# Nanobody variants against a Streptomyces galactose oxidase early set domain-containing protein

The target was a galactose oxidase early set domain-containing protein from an unclassified Streptomyces.

Target sequence: MSGVPRAAQRYASTFQVATTTPGRVSKAVLVAPITSTHSVDTSQRRLELPIASRSGNNLVLRTPQSAKDAPPGFYMVFLLDDKGVPSTAQWVQLSPGA

Starting nanobody, numbered sequentially along the chain: EVQLVESGGGLVQTGDSLRLSCAASGSLSRVVMSAWFRQAPGKQRELVARVLMGDRIEYADFAKVRFTISRDTAKQTVYLQMSSLRPEDTAVYYCAVEDLLGDYWGQGTQVTVSS

The two are predicted to dock like this:
């Protein structure tokens, strides 16, 4: 596992990602692949996640508040530096849970 | 700015094969997906095949047996090999690339399959 949790992530919550340079990360972005028959709103396919904290070799990211902001499903998480250069992406699943 | 250029479409007979190519000009940041969609007259655009980051490949049911998607990352090109073509495959075929920073679509290439 490359620092993004394998378990599905709940809305209105947080999760950790590993990075060797947490101080260099300016943004975290979720991206969903384009689907087949009707477009999801472009804003729902690319979402910035707030960075709640930075420490050591980790970032804590906030998930969206609800499925209205981002439908449940699989996303890729990218960490961007201040020049917009992306990290290697990892898959994450958003789930409403129980 | 990134532009996608499709080629390889045309008029063919039932049972023929075609290979579609889609080359990206310009620099892509981080490709999430490369895909082929198609749109027949009077129908909604539909996915044919896609390659996701990590080399995951997905096909529509109608394409699983007869079509093969591949890509050449060095050339920034995605291909669709279509075999055993049927009249119902007649459509405009669109290349799509979802990059981290934006979505790009080609202008489309017509494939017409006559009986």
């Amino acid at each position: 596992m490359s620092g993004v949790p394998r378990a599905a992530q709940r809305y209105a919550s947080t999760f950790q990602v590993a990075t060797t340079t947490p101080g260099r990360v300016s943004k975290a972005v979720l991206v969903a692949p384009i689907t087949s028959t009707h477009s999801v709103d472009t804003s729902q396919r690319r979402l910035e996640l707030p960075i709640a904290s930075r420490s050591g070799n980790n970032l804590v990211l906030r998930t969206p508040q609800s499925a209205k902001d981002a439908p449940p499903g699989f996303y890729m998480v990218f960490l961007l530096d201040d020049k917009g250069v992306p990290s290697t992406a990892q898959w994450v699943q958003l789930s409403p849970g129980a | 700015e990134v532009q996608l250029v499709e080629s390889g479409g045309g008029l063919v007979q039932t049972g023929d094969s075609l290979r579609l190519s889609c080359a990206a000009s310009g620099s892509l940041s981080r490709v999430v997906m490369s895909a082929w969609f198609r749109q027949a007259p009077g129908k909604q655009r539909e996915l044919v095949a896609r390659v996701l980051m990590g080399d995951r490949i997905e096909y529509a049911d109608f394409a699983k047996v007869r079509f093969t998607i591949s890509r050449d990352t060095a050339k920034q090109t995605v291909y669709l090999q279509m075999s055993s073509l049927r009249p119902e495959d007649t459509a405009v075929y669109y290349c799509a690339v979802e990059d981290l920073l934006g979505d790009y679509w080609g202008q489309g290439t017509q494939v017409t399959v006559s009986s």

All structures and outcomes here came from computational prediction, and no binding was measured.

## 1. R56D/D99Q

The predicted result for R56D/D99Q was a loss of binding relative to the starting design. Binder R56, in CDR2, had made no stable contact, while D99, in CDR3, had hydrogen-bonded through its backbone to target R46. The variant could not be placed reliably on the target, and neither swap could be singled out as the cause.

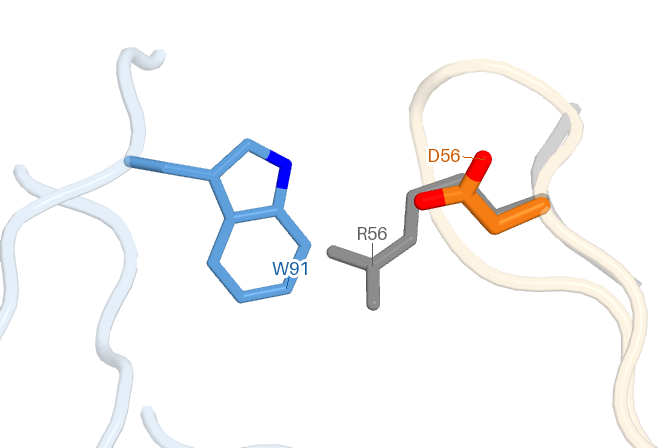
R56D near target W91, overlaid on the earlier pose, with the old side chain gray, the new one orange and target residues blue. Here and below, any dashes link polar atoms that lie close in one sampled model; the description keeps to bonds found in a majority of the models.

## 2. V32D/G102V

Given V32D/G102V, the binder was expected to bind worse than the starting design. Its pose became uncertain. In CDR1, V32 had rested against target V31 and F78, a hydrophobic setting ill-suited to a charge. In CDR3, G102 had formed a backbone hydrogen bond with target R46, which a branched residue might distort. Either swap could have been responsible.

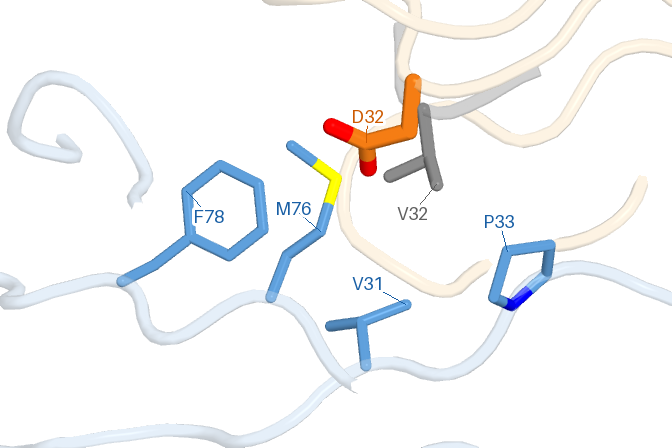
V32D overlaid on the earlier pose, beside target V31, P33, M76 and F78.

## 3. R56H

For R56H, the computed verdict was beneficial, and the swap was kept. Neither arginine nor histidine held a lasting target contact here. Elsewhere, binder E98 gained packing against target V31, and framework W105 against target I34. The benefit may have been indirect, as contacts at position 56 did not explain it.

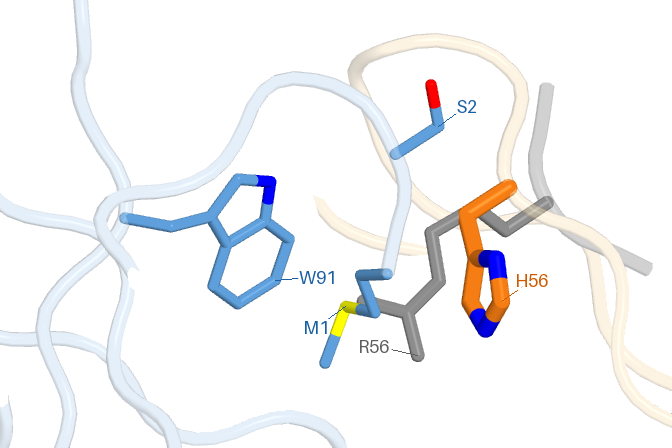
R56H with target M1, S2 and W91.

## 4. H56F/L100A

Carrying H56F/L100A, the binder formed a stronger predicted interaction than the best design so far, and both swaps were carried forward. Unlike histidine, F56 lay against target G3, V4 and P5, a largely nonpolar stretch suited to a phenyl ring. In CDR3, A100 retained leucine's backbone bond to target R46 and its contacts with F78 and P86. Binder V32 also reached target M76 and W91. The added packing plausibly helped, but the swaps' shares could not be separated.

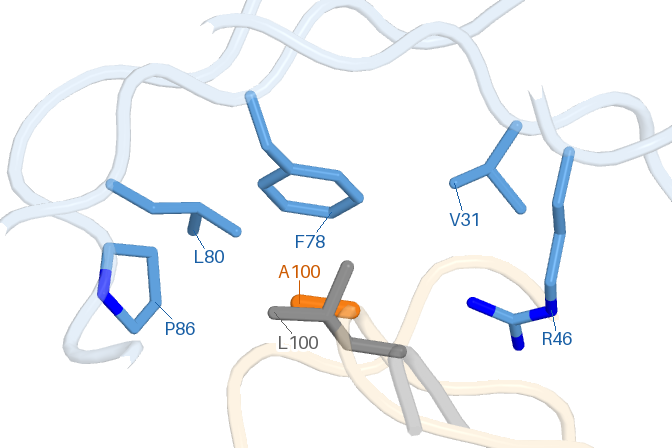
L100A with target V31, R46, F78, L80 and P86.

## 5. R30K/L52F

R30K/L52F was a large predicted loss for binding, with no dependable pose. Binder R30, in CDR1, had lain against target F78 and P86, and L52, in CDR2, against target M1, P33 and W91. Lysine kept the charge but lacked arginine's flat guanidinium group, while phenylalanine added rigid bulk. This pair alone could not show which mattered.

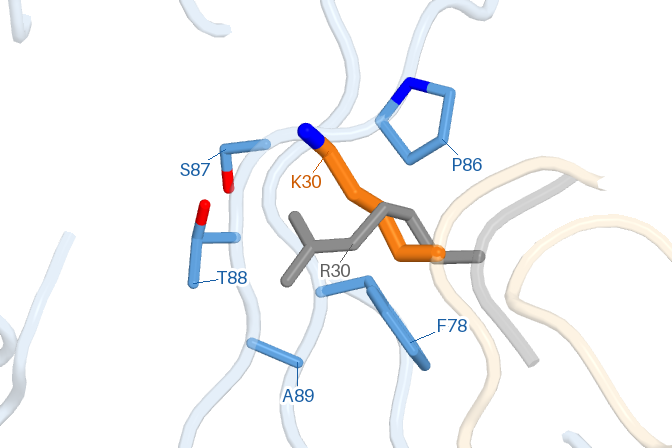
R30K with target F78, P86 and A89.

## 6. L52F

With L52F alone, the modelled result was a large loss relative to the best design so far. Again the binder had no reliable placement, so this swap was enough to account for the previous result, leaving R30K's effect unknown. The space among target M1, P33 and W91 probably suited leucine better than an aromatic ring.

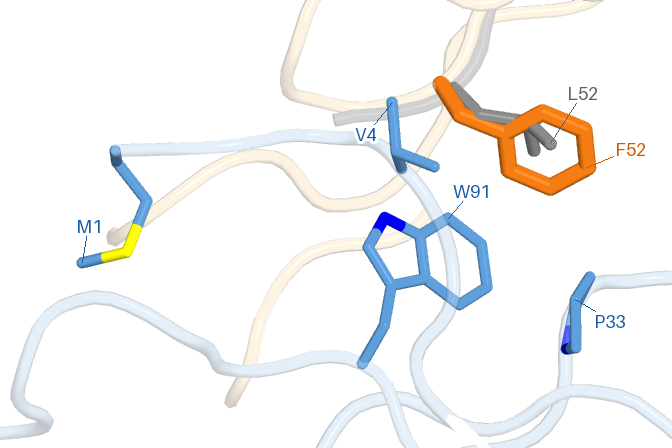
L52F with target M1, V4, P33 and W91.

## 7. E98N

Once given E98N, the binder was predicted to bind better, and this became the best design so far. In CDR3, E98 had contacted target V31, P33 and I34, hydrogen-bonded to the I34 backbone and formed a salt bridge with target R45. N98 gave up the salt bridge, bonded to the backbone of target A32 and stayed against I34. Binder V32 gained contact with target P33. A short, neutral amide may have fitted this partly hydrophobic site better than a charge.

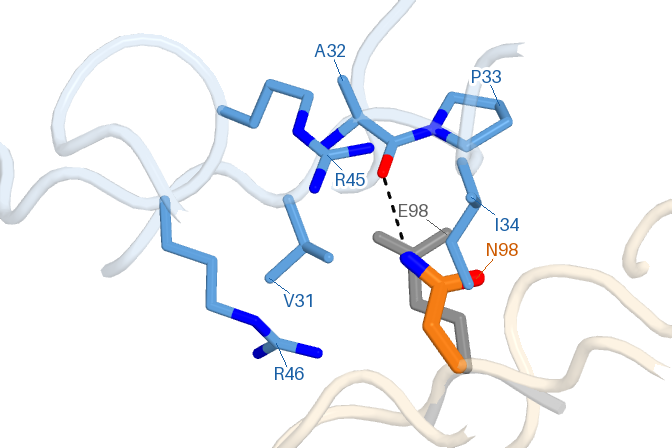
E98N with target V31, A32, P33, I34 and R45.

## 8. L52F with N98 in place

On the new background, L52F was computed to be detrimental, though less severely than before. F52 touched the same target residues as leucine, M1, P33 and W91, and binder R50 gained a hydrogen bond to the target I34 backbone. These contacts did not explain the loss, but both backgrounds favored leucine.

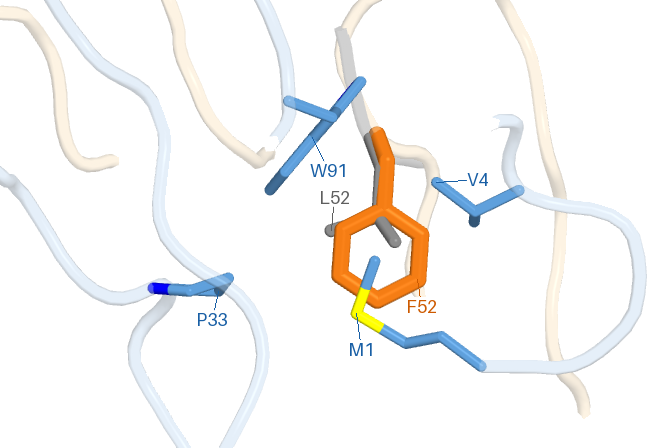
L52F in the N98 background, with target M1, V4, P33 and W91.

## 9. M53L

With M53L, the predicted interaction roughly matched that of the best design so far, and methionine stayed. Both CDR2 residues packed against target M76 and F78 and made a backbone hydrogen bond to W91. Leucine lost contact with target A89, which therefore seemed dispensable.

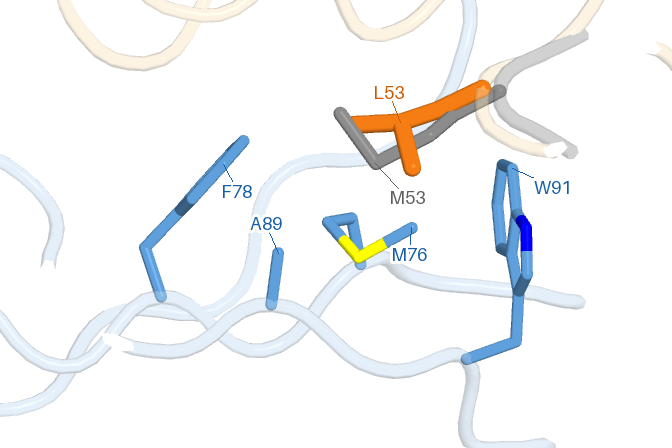
M53L with target M76, F78, A89 and W91.

## 10. D103Q

D103Q was a loss for modelled binding. In CDR3, D103 had packed against target I34 and formed salt bridges with target R45 and R46. Glutamine still touched I34, and it packed against and hydrogen-bonded to R45, but could form no salt bridge. The backbone bonds from binder D99 and G102 to target R46 also disappeared, suggesting that the negative charge held the loop against the arginines.

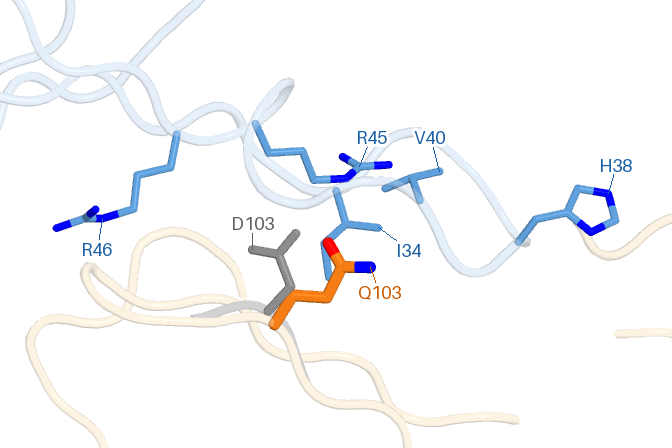
D103Q with target I34, R45 and R46.

## 11. R50F/L101E

For R50F/L101E, predicted binding fell far below that of the best design so far, and no trustworthy pose emerged. Binder R50, in CDR2, had only grazed target M1, P33 and I34, while L101, in CDR3, had brushed target R46 and G84. Such light contacts did not explain so large a loss, and the swaps' effects were confounded.

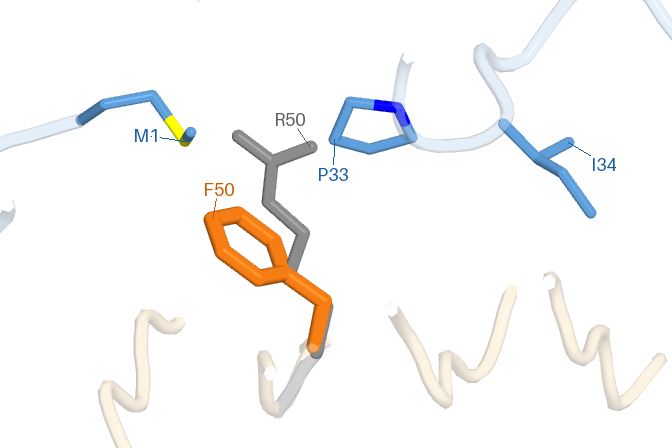
R50F overlaid on the earlier pose, beside target M1, P33 and I34.

## 12. L101Q

Given L101Q, the binder was expected to bind about as well as before, so leucine was retained. Glutamine replaced leucine's glancing contacts with a hydrogen bond to the backbone of target G84. At this apparently peripheral position, the bond may have offered little advantage over bonding to water.

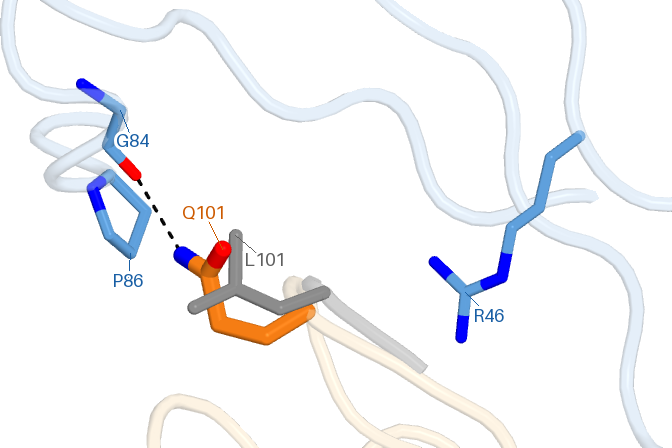
L101Q with target R46, G84 and P86.

## 13. N98I

The computed verdict on N98I was strongly detrimental. Isoleucine packed against target P33 and I34, but asparagine's hydrogen bond to the A32 backbone was gone. Binder V32 lost contact with target P33, and D103 with I34, although binder R50 gained a bond to the I34 backbone. Both glutamate and asparagine had bonded to this target loop, so position 98 seemed to need a polar group.

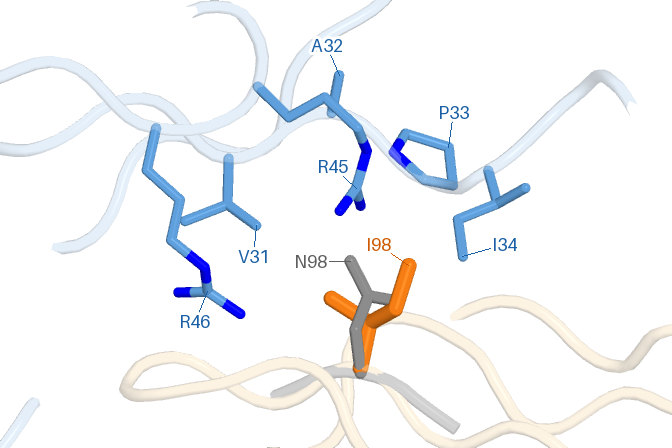
N98I with target V31, A32, P33 and I34.

## 14. E58F

Carrying E58F, the binder had a weaker predicted interaction than the best design so far. In CDR2, E58 had lightly touched target M1 and S2, whereas phenylalanine found no consistent partner. The ring may have been left exposed, but the contacts offered little explanation.

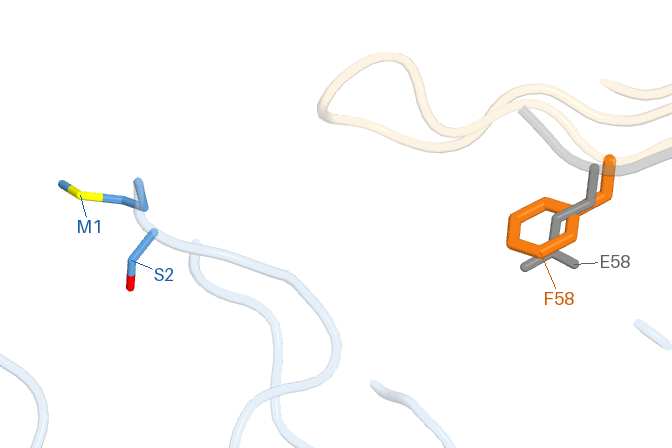
E58F with target M1 and S2.

## 15. F56I

F56I was about binding-neutral in the prediction, and phenylalanine was kept. F56 had rested on target G3 and V4, while isoleucine met target M1 instead. The target's N-terminal stretch appeared to accept either hydrophobic shape.

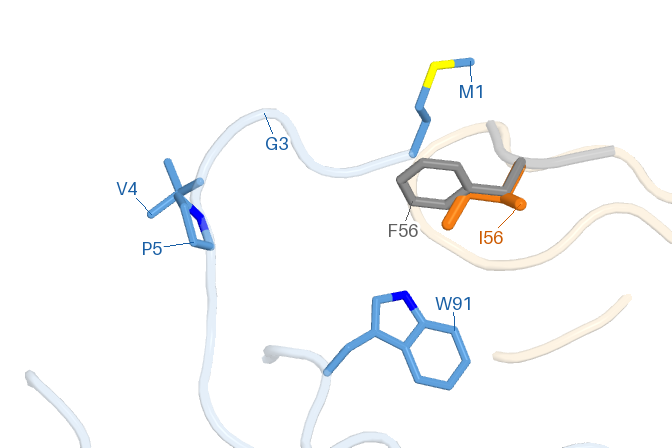
F56I with target M1, G3, V4 and P5.

## 16. R50N

For R50N, the predicted result was a large loss of binding relative to the best design so far. The pose became unreliable, so replacing the arginine was damaging even without a second swap. Its faint contacts with target M1, P33 and I34 did not account for this. It might have supported neighboring binder loops, or its intermittent bond to the I34 backbone might have mattered.

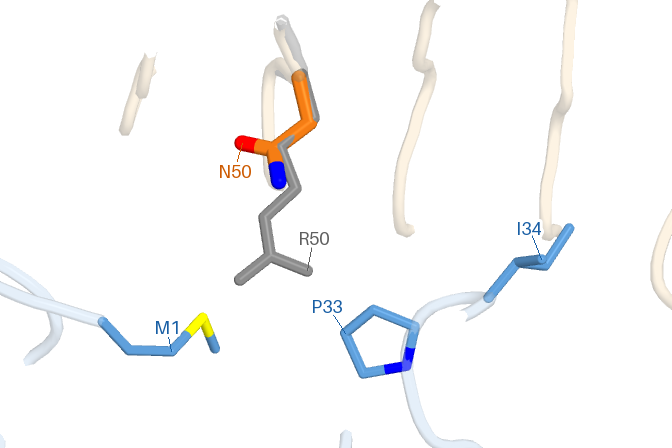
R50N overlaid on the earlier pose, beside target M1, P33 and I34.

## 17. R30Y/A100L

Given R30Y/A100L, the binder was predicted to bind better than the best design so far, and both swaps were kept. Y30 retained arginine's contacts with target F78 and P86, offering them an aromatic face. A100 had by then packed only against target F78; the restored leucine also reached L80 and P86 and kept the backbone bond to R46. Binder F56 lost contact with target V4. Fuller hydrophobic coverage plausibly helped, but neither swap was isolated, and alanine at 100 had also been part of an earlier gain.

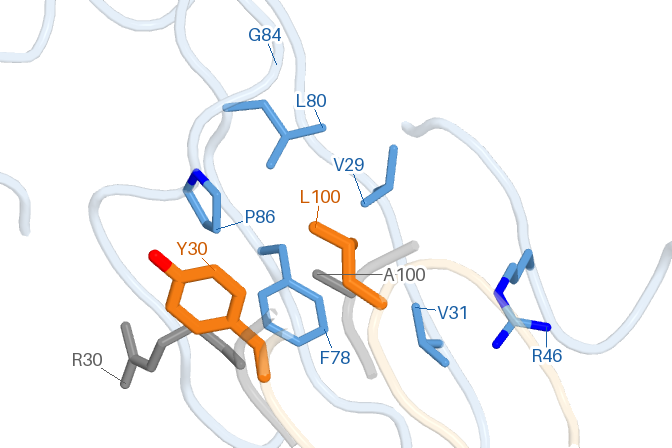
A100L and R30Y with target V29, F78, L80 and P86.

## What this target wants from a binder

The best design overall carried R30Y/R56F/E98N relative to the start. It was predicted to bind far better, with a confidently modelled interface.

Final sequence: EVQLVESGGGLVQTGDSLRLSCAASGSLSYVVMSAWFRQAPGKQRELVARVLMGDFIEYADFAKVRFTISRDTAKQTVYLQMSSLRPEDTAVYYCAVNDLLGDYWGQGTQVTVSS

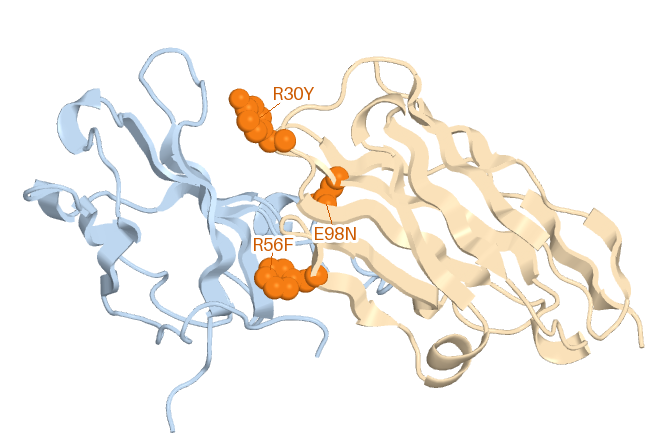
The whole final complex, with the target pale blue, the binder pale orange and side chains that differ from the start as orange spheres.

The predictions favored hydrophobic coverage of the target surface formed by V31, M76, F78, L80, P86 and W91, supplied by binder Y30, V32, L52, M53 and L100. Position 52 preferred leucine to phenylalanine, while 53 accepted methionine or leucine. At 56, phenylalanine and isoleucine served about equally against the target's N-terminus.

In CDR3, they favored a short, neutral hydrogen-bonding side chain at 98, facing the target A32 backbone, and a negative charge at 103, facing target R45 and R46. The backbones of binder D99, L100 and G102 also held target R46, while position 101 tolerated glutamine. Binder M33, F37, R45 and W105 completed the interface along target P33 to S36, but were never varied.

The predictions argued against replacing binder R50, despite its sparse contacts, and against phenylalanine at 52 or 58, isoleucine at 98 and glutamine at 103. R56D, D99Q, V32D, G102V, R30K and L101E appeared only in unfavorable pairs, so their individual effects remained unresolved.